# Substitutions in a minibinder against KhpA

The starting design was a helical minibinder of 73 residues, set against the helices of its target, the RNA-binding protein KhpA from the Patescibacteria group. All structures and outcomes here are a model's predictions, plausible but never measured.

Target sequence: MKQVLSYILENILDEGTDFKVEEEEQDGNLAFKIYAPKEQVGKIIGKSGRTINSMKNILKIKAVKENKRVDVQVFEKEA

Starting binder: QEEYLTEEEYEENKKEFLESGENPPMAAIVAFAALALADYLRNGSDKIIKEIEKRMSKKSRKKFRKLFKLLLQ

Predicted structure:
Amino acid sequence: MKQVLSYILENILDEGTDFKVEEEEQDGNLAFKIYAPKEQVGKIIGKSGRTINSMKNILKIKAVKENKRVDVQVFEKEA
Amino acid sequence: QEEYLTEEEYEENKKEFLESGENPPMAAIVAFAALALADYLRNGSDKIIKEIEKRMSKKSRKKFRKLFKLLLQ
């Protein structure tokens, strides 16, 4: 699942953007935290949250196959 | 049924993708990949996959195929 997010982000964000994806798992619950520069966060979220929701949906479908729960949050990367 | 997408979200994503032409933005590719994955996992069908690929440029198809390959790992 982390590879899926990283691939999507590489194609959404400007080339060379320094972003980070952290994965945490607790009792079959997967939490992904995306850190990106302040100026790039809007691209991850998209208009009306369409982009982040699409990423959440595709991960939820994959998570059902693996019998896991998934959540995705986006944070500003500290300068 | 509704754990993936509502029917309204499905139709909006489909319309947006169809209007994007041969080089849809990555967000549209991801939205339609979710539909294709759901159909593939539930029905064993590659119908939506083929429909999506048919409309894309060679460059966009490579992005979609890589995304879908990662999803099936």
């Amino acid at each position: 699942m982390k590879q899926v997010l990283s691939y999507i982000l590489e194609n959404i964000l400007d080339e060379g953007t320094d972003f980070k994806v952290e994965e945490e798992e607790q009792d079959g619950n997967l939490a992904f935290k995306i850190y990106a520069p302040k100026e790039q966060v809007g691209k991850i979220i998209g208009k009306s949250g369409r982009t982040i929701n699409s990423m959440k949906n595709i991960l939820k479908i994959k998570a059902v196959k693996e019998n896991k729960r998934v959540d995705v949050q986006v944070f500003e990367k500290e300068a | 049924q509704e754990e993936y997408l509502t029917e309204e979200e499905y139709e909006e994503n489909k319309k947006e993708f169809l209007e994007s032409g041969e080089n849809p933005p990555m967000a549209a590719i991801v939205a339609f990949a979710a539909l294709a994955l759901a159909d593939y996992l539930r029905n064993g069908s590659d119908k939506i996959i083929k429909e999506i690929e048919k409309r894309m440029s060679k460059k966009s198809r490579k992005k979609f195929r890589k995304l879908f390959k990662l999803l099936l790992q």

The binder's second helix laid Met26, Val30, Ala34 and Leu37 along a hydrophobic strip formed by target Ile8, Ile12, Ile58 and Ile61. From its fourth helix, Leu67, Leu70 and Leu71 covered the patch around target Val4 and Tyr7, while Glu16 in its first helix formed a salt bridge with target Arg50.

Each round modified the current lead, the best design so far. Residues belong to the binder unless marked as the target's.

## Round 1: arginine in place of Glu3 and Leu72, histidine in place of Leu71

Leu71 rested on target Val4 and Ile58, Glu3 grazed target Val64, and Leu72 had no steady contact. The model predicted that the target would find this variant a looser partner. His71 hydrogen-bonded to the backbone of target Ile58 and Lys62 but left target Val4, suggesting that polar bonds did not repay the lost hydrophobic cover.

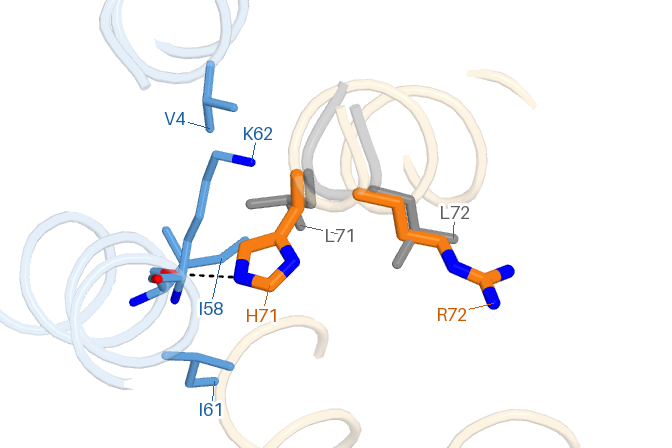
Histidine and arginine in place of Leu71 and Leu72 near target Val4, Ile58 and Lys62, with old side chains gray, new ones orange and target residues blue. Only one of the repeated predictions is pictured each time, with dashes for its possible hydrogen bonds; the text counts only contacts that most of the models share.

## Round 2: leucine in place of Met26, tyrosine in place of Ala27 and Ala34, methionine in place of Leu70

Met26 spanned target Tyr7, Ile8, Asn11 and Ile12. Ala27 met target Thr51, Ala34 met target Ile58, and Leu70 covered target Gln3, Val4 and Tyr7. Introduced into the current lead, the substitutions produced a loss in predicted binding. Both tyrosines reached further, but Leu26 missed target Tyr7, perhaps because branched leucine lacks methionine's reach.

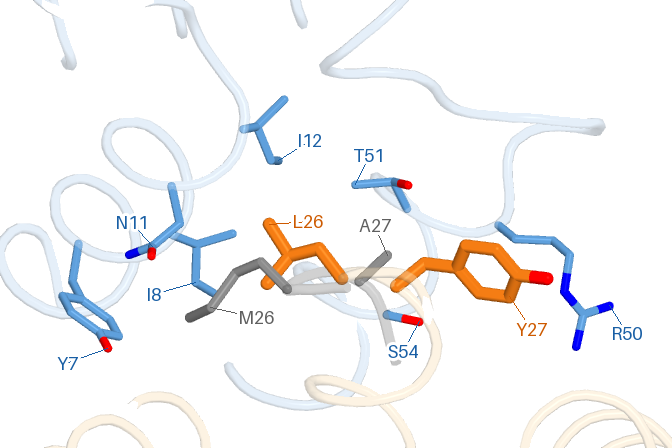
Leucine and tyrosine in place of Met26 and Ala27, near target Tyr7, Ile12 and Thr51.

## Round 3: asparagine in place of Met26, phenylalanine in place of Leu67

Both original residues lay against target Tyr7 and Ile8. The pair made the design bind worse in the model. Phe67 added target Ile58, while Asn26 bonded to the backbone of target Asn11 but gave up target Tyr7 and Ile8. A short amide probably covered this patch poorly.

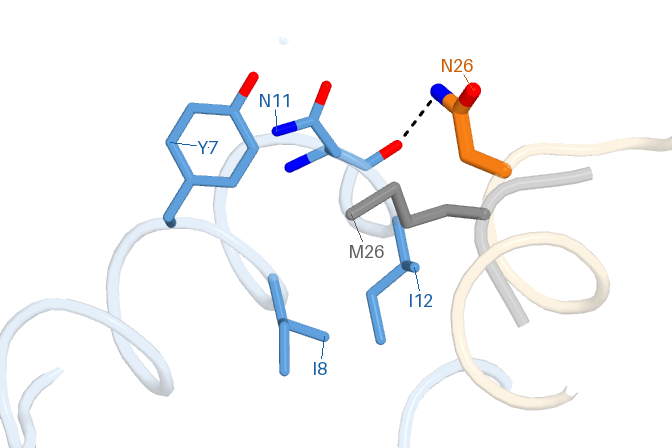
Asparagine in place of Met26, near target Tyr7, Ile8, Asn11 and Ile12.

## Round 4: leucine in place of Phe17, serine in place of Ala34, tyrosine in place of Leu37

Ala34 touched target Ile58 and Leu37 touched target Ile61, while Phe17 had no lasting contact. This variant was predicted to bind better and became the current lead. Tyr37 extended across target Ile61 and Lys62, Ser34 only skimmed the surface, and Leu17 stayed clear. The ring's broader packing may have helped, though it was not tested alone.

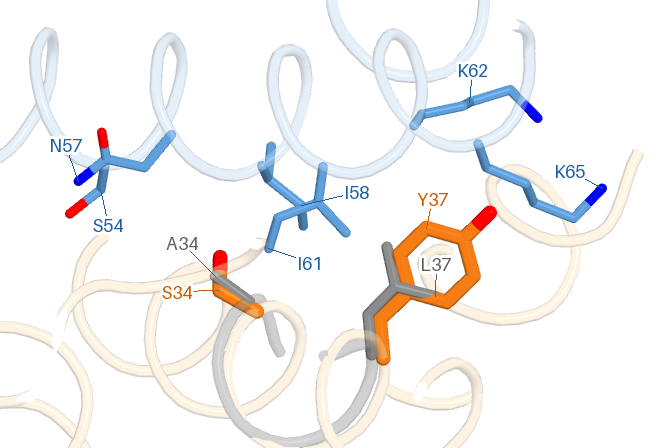
Tyrosine and serine in place of Leu37 and Ala34, near target Ile58, Ile61 and Lys62.

## Round 5: valine in place of Glu2, threonine in place of Glu9, isoleucine in place of Leu41

Leu41 leaned on target Lys65, Glu9 brushed target Asn57, and Glu2 was free of the target. With these substitutions built in, the binder was a looser predicted partner. Ile41 kept its contact, but Tyr4 lost target Val64 and Leu5 lost target Ile61, so the cost may have come from disturbing the N-terminal loop.

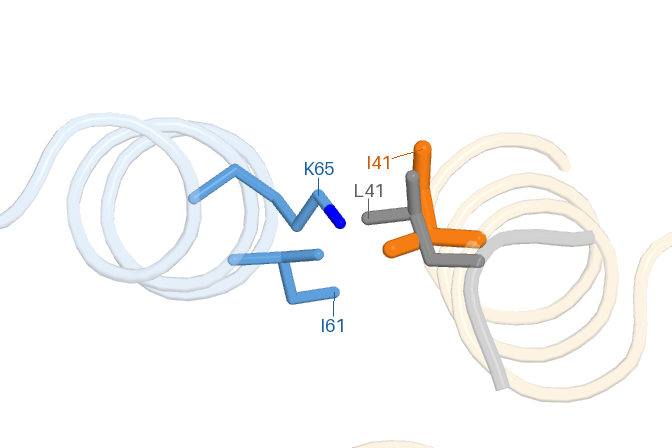
Isoleucine in place of Leu41, near target Ile61 and Lys65.

## Round 6: arginine in place of Tyr4, lysine in place of Ala27, phenylalanine in place of Leu41 and Leu67

Tyr4 covered target Ile61 and Val64, Ala27 met target Thr51, Leu41 met target Lys65, and Leu67 sat among target Tyr7, Ile8 and Ile58. The set produced a large loss in computed binding. The model could not place the binder reliably, leaving no contacts to explain why.

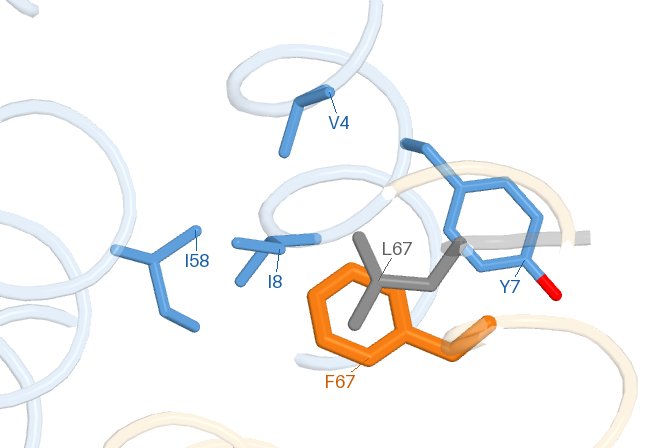
Phenylalanine in place of Leu67, with target Val4, Tyr7, Ile8 and Ile58.

## Round 7: aspartate in place of Glu9, serine in place of Met26, methionine in place of Leu70

Met26 and Leu70 shared target Tyr7, and Glu9 lightly touched target Asn57. These substitutions made predicted binding far worse. Met70 kept leucine's partners, but Ser26, like asparagine earlier, traded target Tyr7 and Ile8 for a backbone hydrogen bond. Lost packing at position 26 again seemed the likeliest cause.

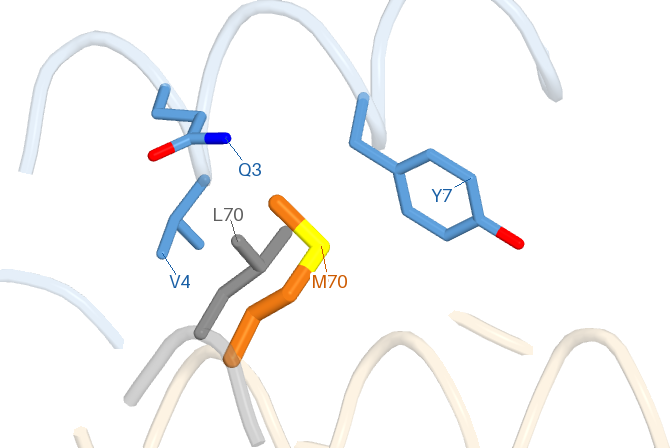
Methionine in place of Leu70, near target Gln3, Val4 and Tyr7.

## Round 8: glutamine in place of Val30, asparagine in place of Gln73

Val30 nestled among target Ile8, Ser54 and Ile58, while Gln73 grazed target Gln3 and Lys62. The variant bound worse in the model. Asn73 changed little, but Gln30 bonded to the backbone of target Met55 and lost target Ile58. A polar group probably suited this greasy centre less well.

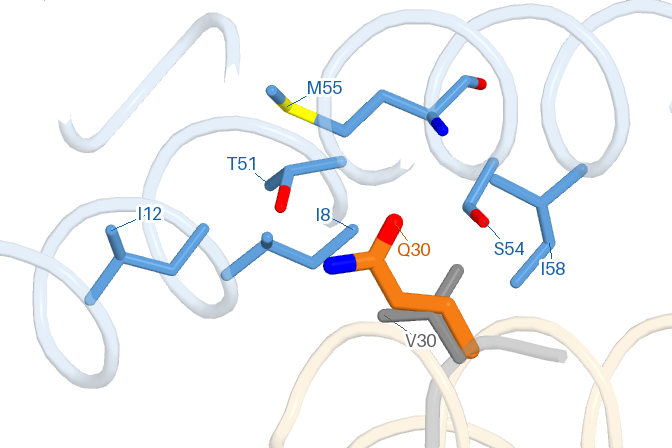
Glutamine in place of Val30, near target Ile8, Ser54, Met55 and Ile58.

## Round 9: valine in place of Glu16, threonine in place of Ala27, alanine in place of Ser60

Ala27 touched target Thr51; neither Ser60 nor, by now, Glu16 held a steady contact. The target was predicted to find this a tighter partner, and all three substitutions were kept. Thr27 added target Ile12, and Tyr4 reached target Lys65. That extra packing may have contributed, as may changes within the binder itself.

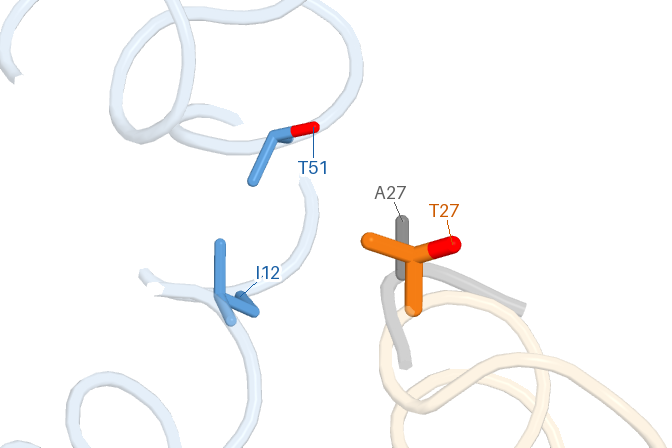
Threonine in place of Ala27, near target Ile12 and Thr51.

## Round 10: serine in place of Gln1

Gln1 made no lasting contact with the target. Introduced into the current lead, serine produced a gain in predicted binding and was carried forward. It made no lasting contact either, so the interface did not explain the gain.

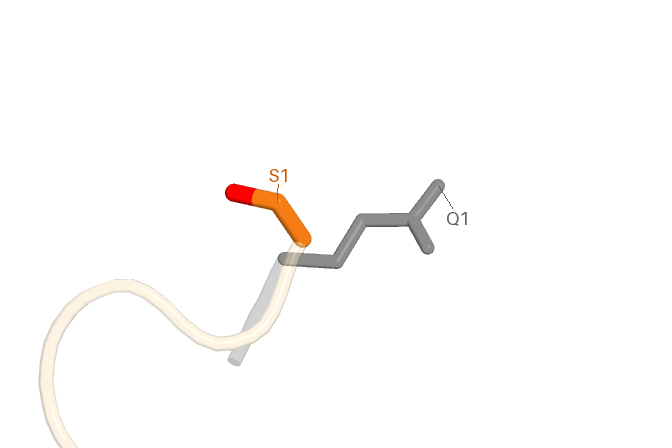
Serine in place of Gln1, with no target residue close enough to draw.

## Round 11: valine in place of Ala38, arginine in place of Leu41, aspartate in place of Lys62, phenylalanine in place of Leu67

Ala38 grazed target Ile61, and the binder's own Lys62 grazed target Tyr7. Leu41 rested on target Lys65, and Leu67 on target Tyr7 and Ile8. The substitutions made modelled binding far worse. Val38 and Phe67 gained packing, but Arg41 put a positive charge beside target Lys65, and Tyr37, Lys63 and Lys66 lost contacts. Repulsion and crowding were both plausible causes.

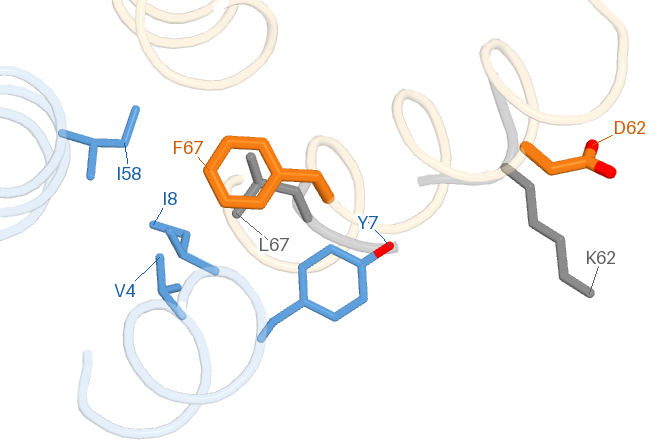
Phenylalanine and aspartate in place of binder Leu67 and Lys62, near target Val4, Tyr7 and Ile8.

## Round 12: alanine in place of Glu12, glutamate in place of Leu18, aspartate in place of Ala28

None of the original residues steadily engaged the target. The variant was expected to bind about the same, and the current lead stood. The new side chains also stayed off the target, consistent with the neutral result.

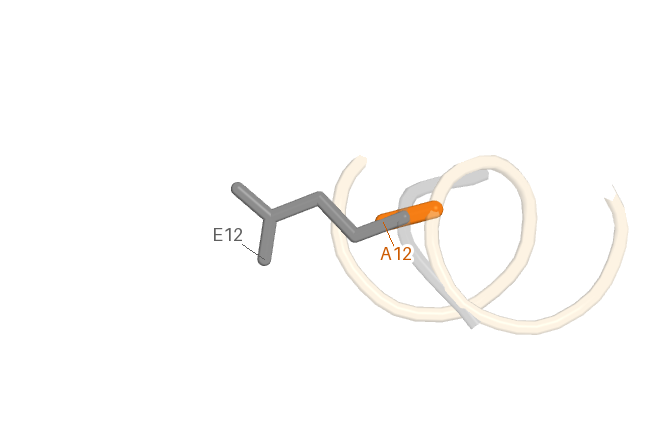
Alanine in place of Glu12, with no target residue near enough to show.

## Round 13: arginine in place of Tyr4 and Lys63

Tyr4 lay across target Ile61, Val64 and Lys65, and Lys63 met target Asn11. With both arginines engineered in, the binder was a far looser predicted partner. Arg63 hydrogen-bonded to target Asn11, but Arg4 found no steady hold and Leu5 slipped off target Ile61. The tyrosine ring had probably anchored the loop.

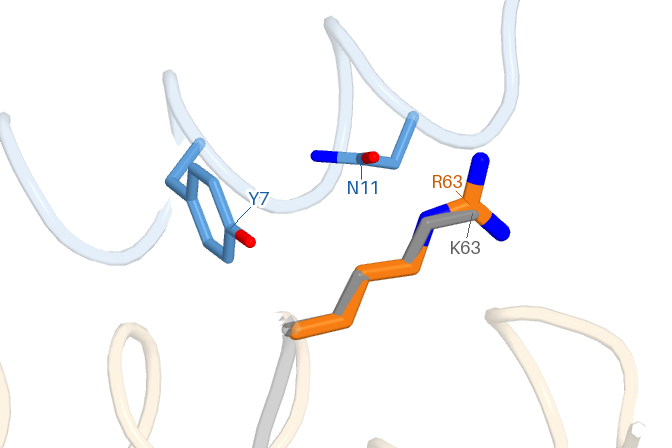
Arginine in place of Lys63, near target Tyr7 and Asn11.

## Round 14: isoleucine in place of Leu5, phenylalanine in place of Leu41 and Leu70

Leu5 touched target Ile61, Leu41 touched target Lys65, and Leu70 covered target Gln3, Val4 and Tyr7. The set produced a large loss in predicted binding. Phe70 kept its partners, but Ile5 disengaged and Phe41 only brushed target Lys65. Every replacement was hydrophobic, which suggested that shape mattered too.

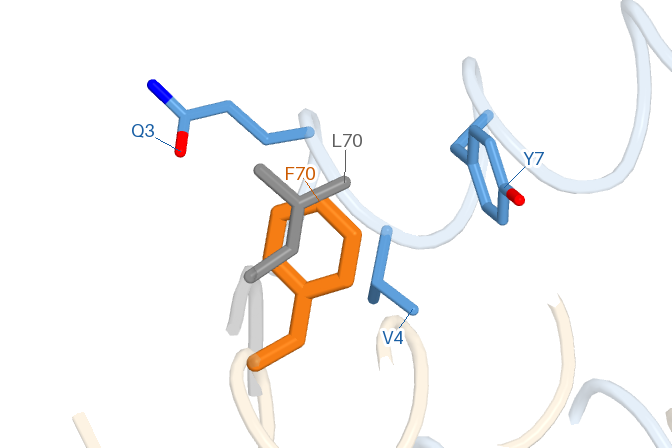
Phenylalanine in place of Leu70, near target Gln3, Val4 and Tyr7.

## Round 15: alanine in place of Asn13 and Thr27, aspartate in place of Ala28, methionine in place of Phe32

Of these residues, only Thr27 had a steady contact, with target Thr51. The substitutions made the design bind better in the model, and all entered the current lead. Ala27 kept that contact, Asp28 formed a salt bridge with target Arg50, and Glu9 settled against target Asn57. Charge pairing may have helped, but it apparently depended on context, since Asp28 had formed no bridge in round 12.

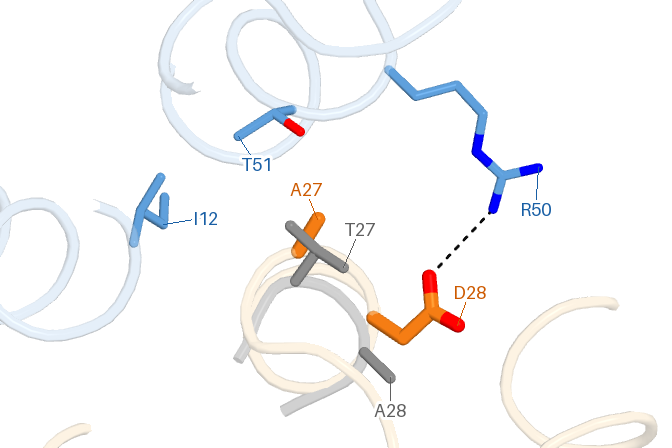
Alanine and aspartate in place of Thr27 and Ala28, near target Ile12, Arg50 and Thr51.

## Round 16: serine in place of Thr6, lysine in place of Val30

Thr6 skimmed target Lys60, and Val30 sat against target Ile8, Ser54 and Ile58. This variant was predicted to bind far worse. Lys30 hydrogen-bonded to target Ser54 but lost target Ile58, and a salt bridge between Glu9 and target Lys60 disappeared. Placing a charge in the hydrophobic centre was probably costly.

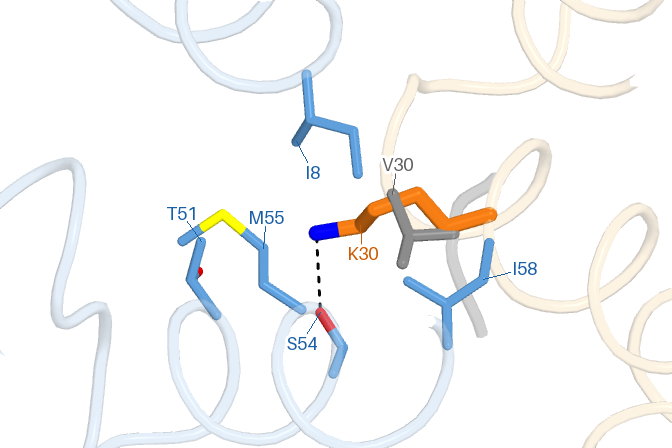
Lysine in place of Val30, near target Ile8, Ser54 and Ile58.

## Round 17: serine in place of Leu5, aspartate in place of Glu12, alanine in place of Leu67

Leu5 covered target Ile61, and Leu67 covered target Tyr7, Ile8 and Ile58; Glu12 had no steady contact. The model indicated that the target would find this a far looser partner. Ser5 and Asp12 stayed off the surface, and Ala67 scarcely reached target Val4 and Tyr7. Shrinking both leucines likely removed too much packing.

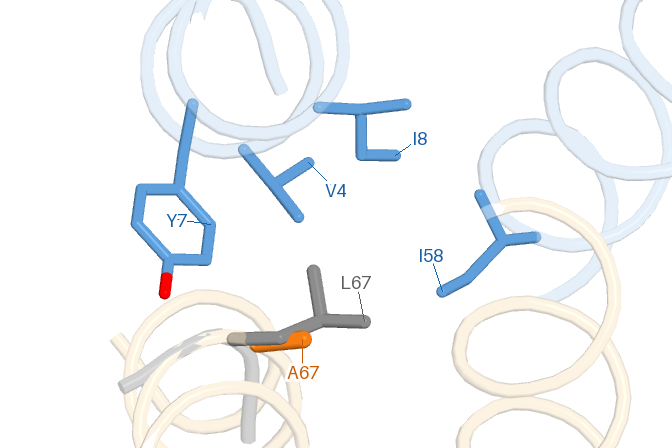
Alanine in place of Leu67, near target Val4, Tyr7, Ile8 and Ile58.

## Round 18: threonine in place of Ala27, isoleucine in place of Ala31

Ala27 rested on target Thr51, and Ala31 just reached target Ser54. Introduced together, the substitutions produced a gain in computed binding and were kept. Thr27 hydrogen-bonded to target Thr51 and touched target Arg50, while Ile31 pressed against target Ser54. Glu9 also bonded to target Asn57, and Glu12 paired with target Arg50. The larger side chains may have seated this polar edge more snugly.

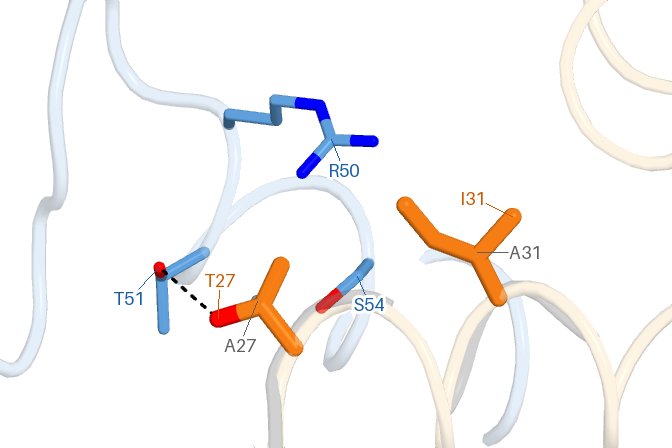
Threonine and isoleucine in place of Ala27 and Ala31, near target Arg50, Thr51 and Ser54.

## Round 19: asparagine in place of Ile31

Ile31 lay against target Ser54. The substitution made predicted binding worse, so isoleucine stayed. Asn31 only grazed that serine, and the links from Glu9 to target Asn57 and from Glu12 to target Arg50 were lost. This single change suggested that nonpolar bulk here supported the neighbouring polar contacts.

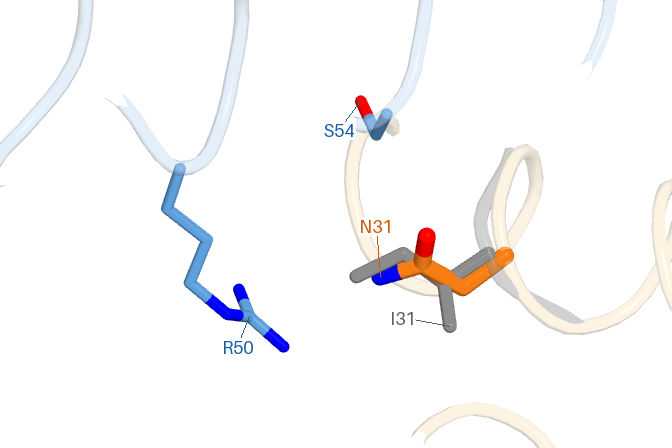
Asparagine in place of Ile31, near target Arg50 and Ser54.

## The final design

The best design came from round 18. It had a confidently modelled interface and was predicted to bind far better than the start. Its new residues were Ser1, Ala13, Val16, Leu17, Thr27, Asp28, Ile31, Met32, Ser34, Tyr37 and Ala60.

Final binder: SEEYLTEEEYEEAKKVLLESGENPPMTDIVIMASLAYADYLRNGSDKIIKEIEKRMSKKARKKFRKLFKLLLQ

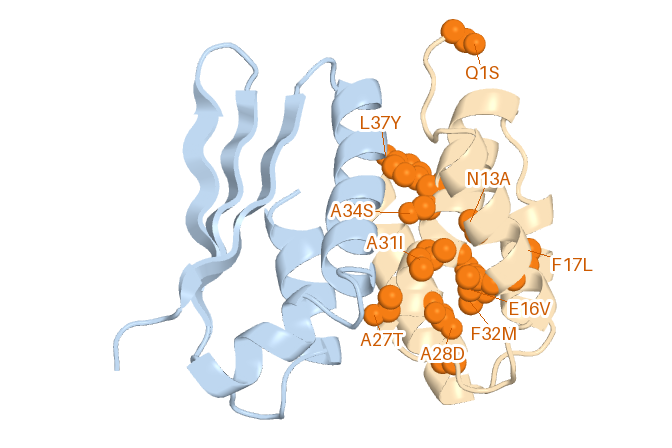
The final complex, with the target pale blue, the binder pale orange and side chains that differ from the start as orange spheres.

## What KhpA wants from a binder

The predictions favored a closely fitted hydrophobic centre: long, flexible Met26 across target Tyr7, Ile8 and Ile12, compact Val30 between target Ile8 and Ile58, and leucines at 67, 70 and 71 around target Val4 and Tyr7. Near target Ile61 and Lys65, they favored aromatic Tyr4 and Tyr37 alongside Leu5 and Leu41. At the polar edge, the preferred design set Thr27 against target Thr51 and Ile31 against target Ser54, with acidic Glu12 and Asp28 facing target Arg50, and Glu9 facing target Lys60.

The predictions disfavored designs with polar or charged residues at 26, 30, 31 or 71, arginine at 4 or 41, or interface leucines exchanged for larger, smaller or differently branched side chains. Most of those substitutions came in groups, so their individual costs remained inferences. Repeatedly, however, variants that gained a hydrogen bond while giving up hydrophobic packing were predicted to bind worse.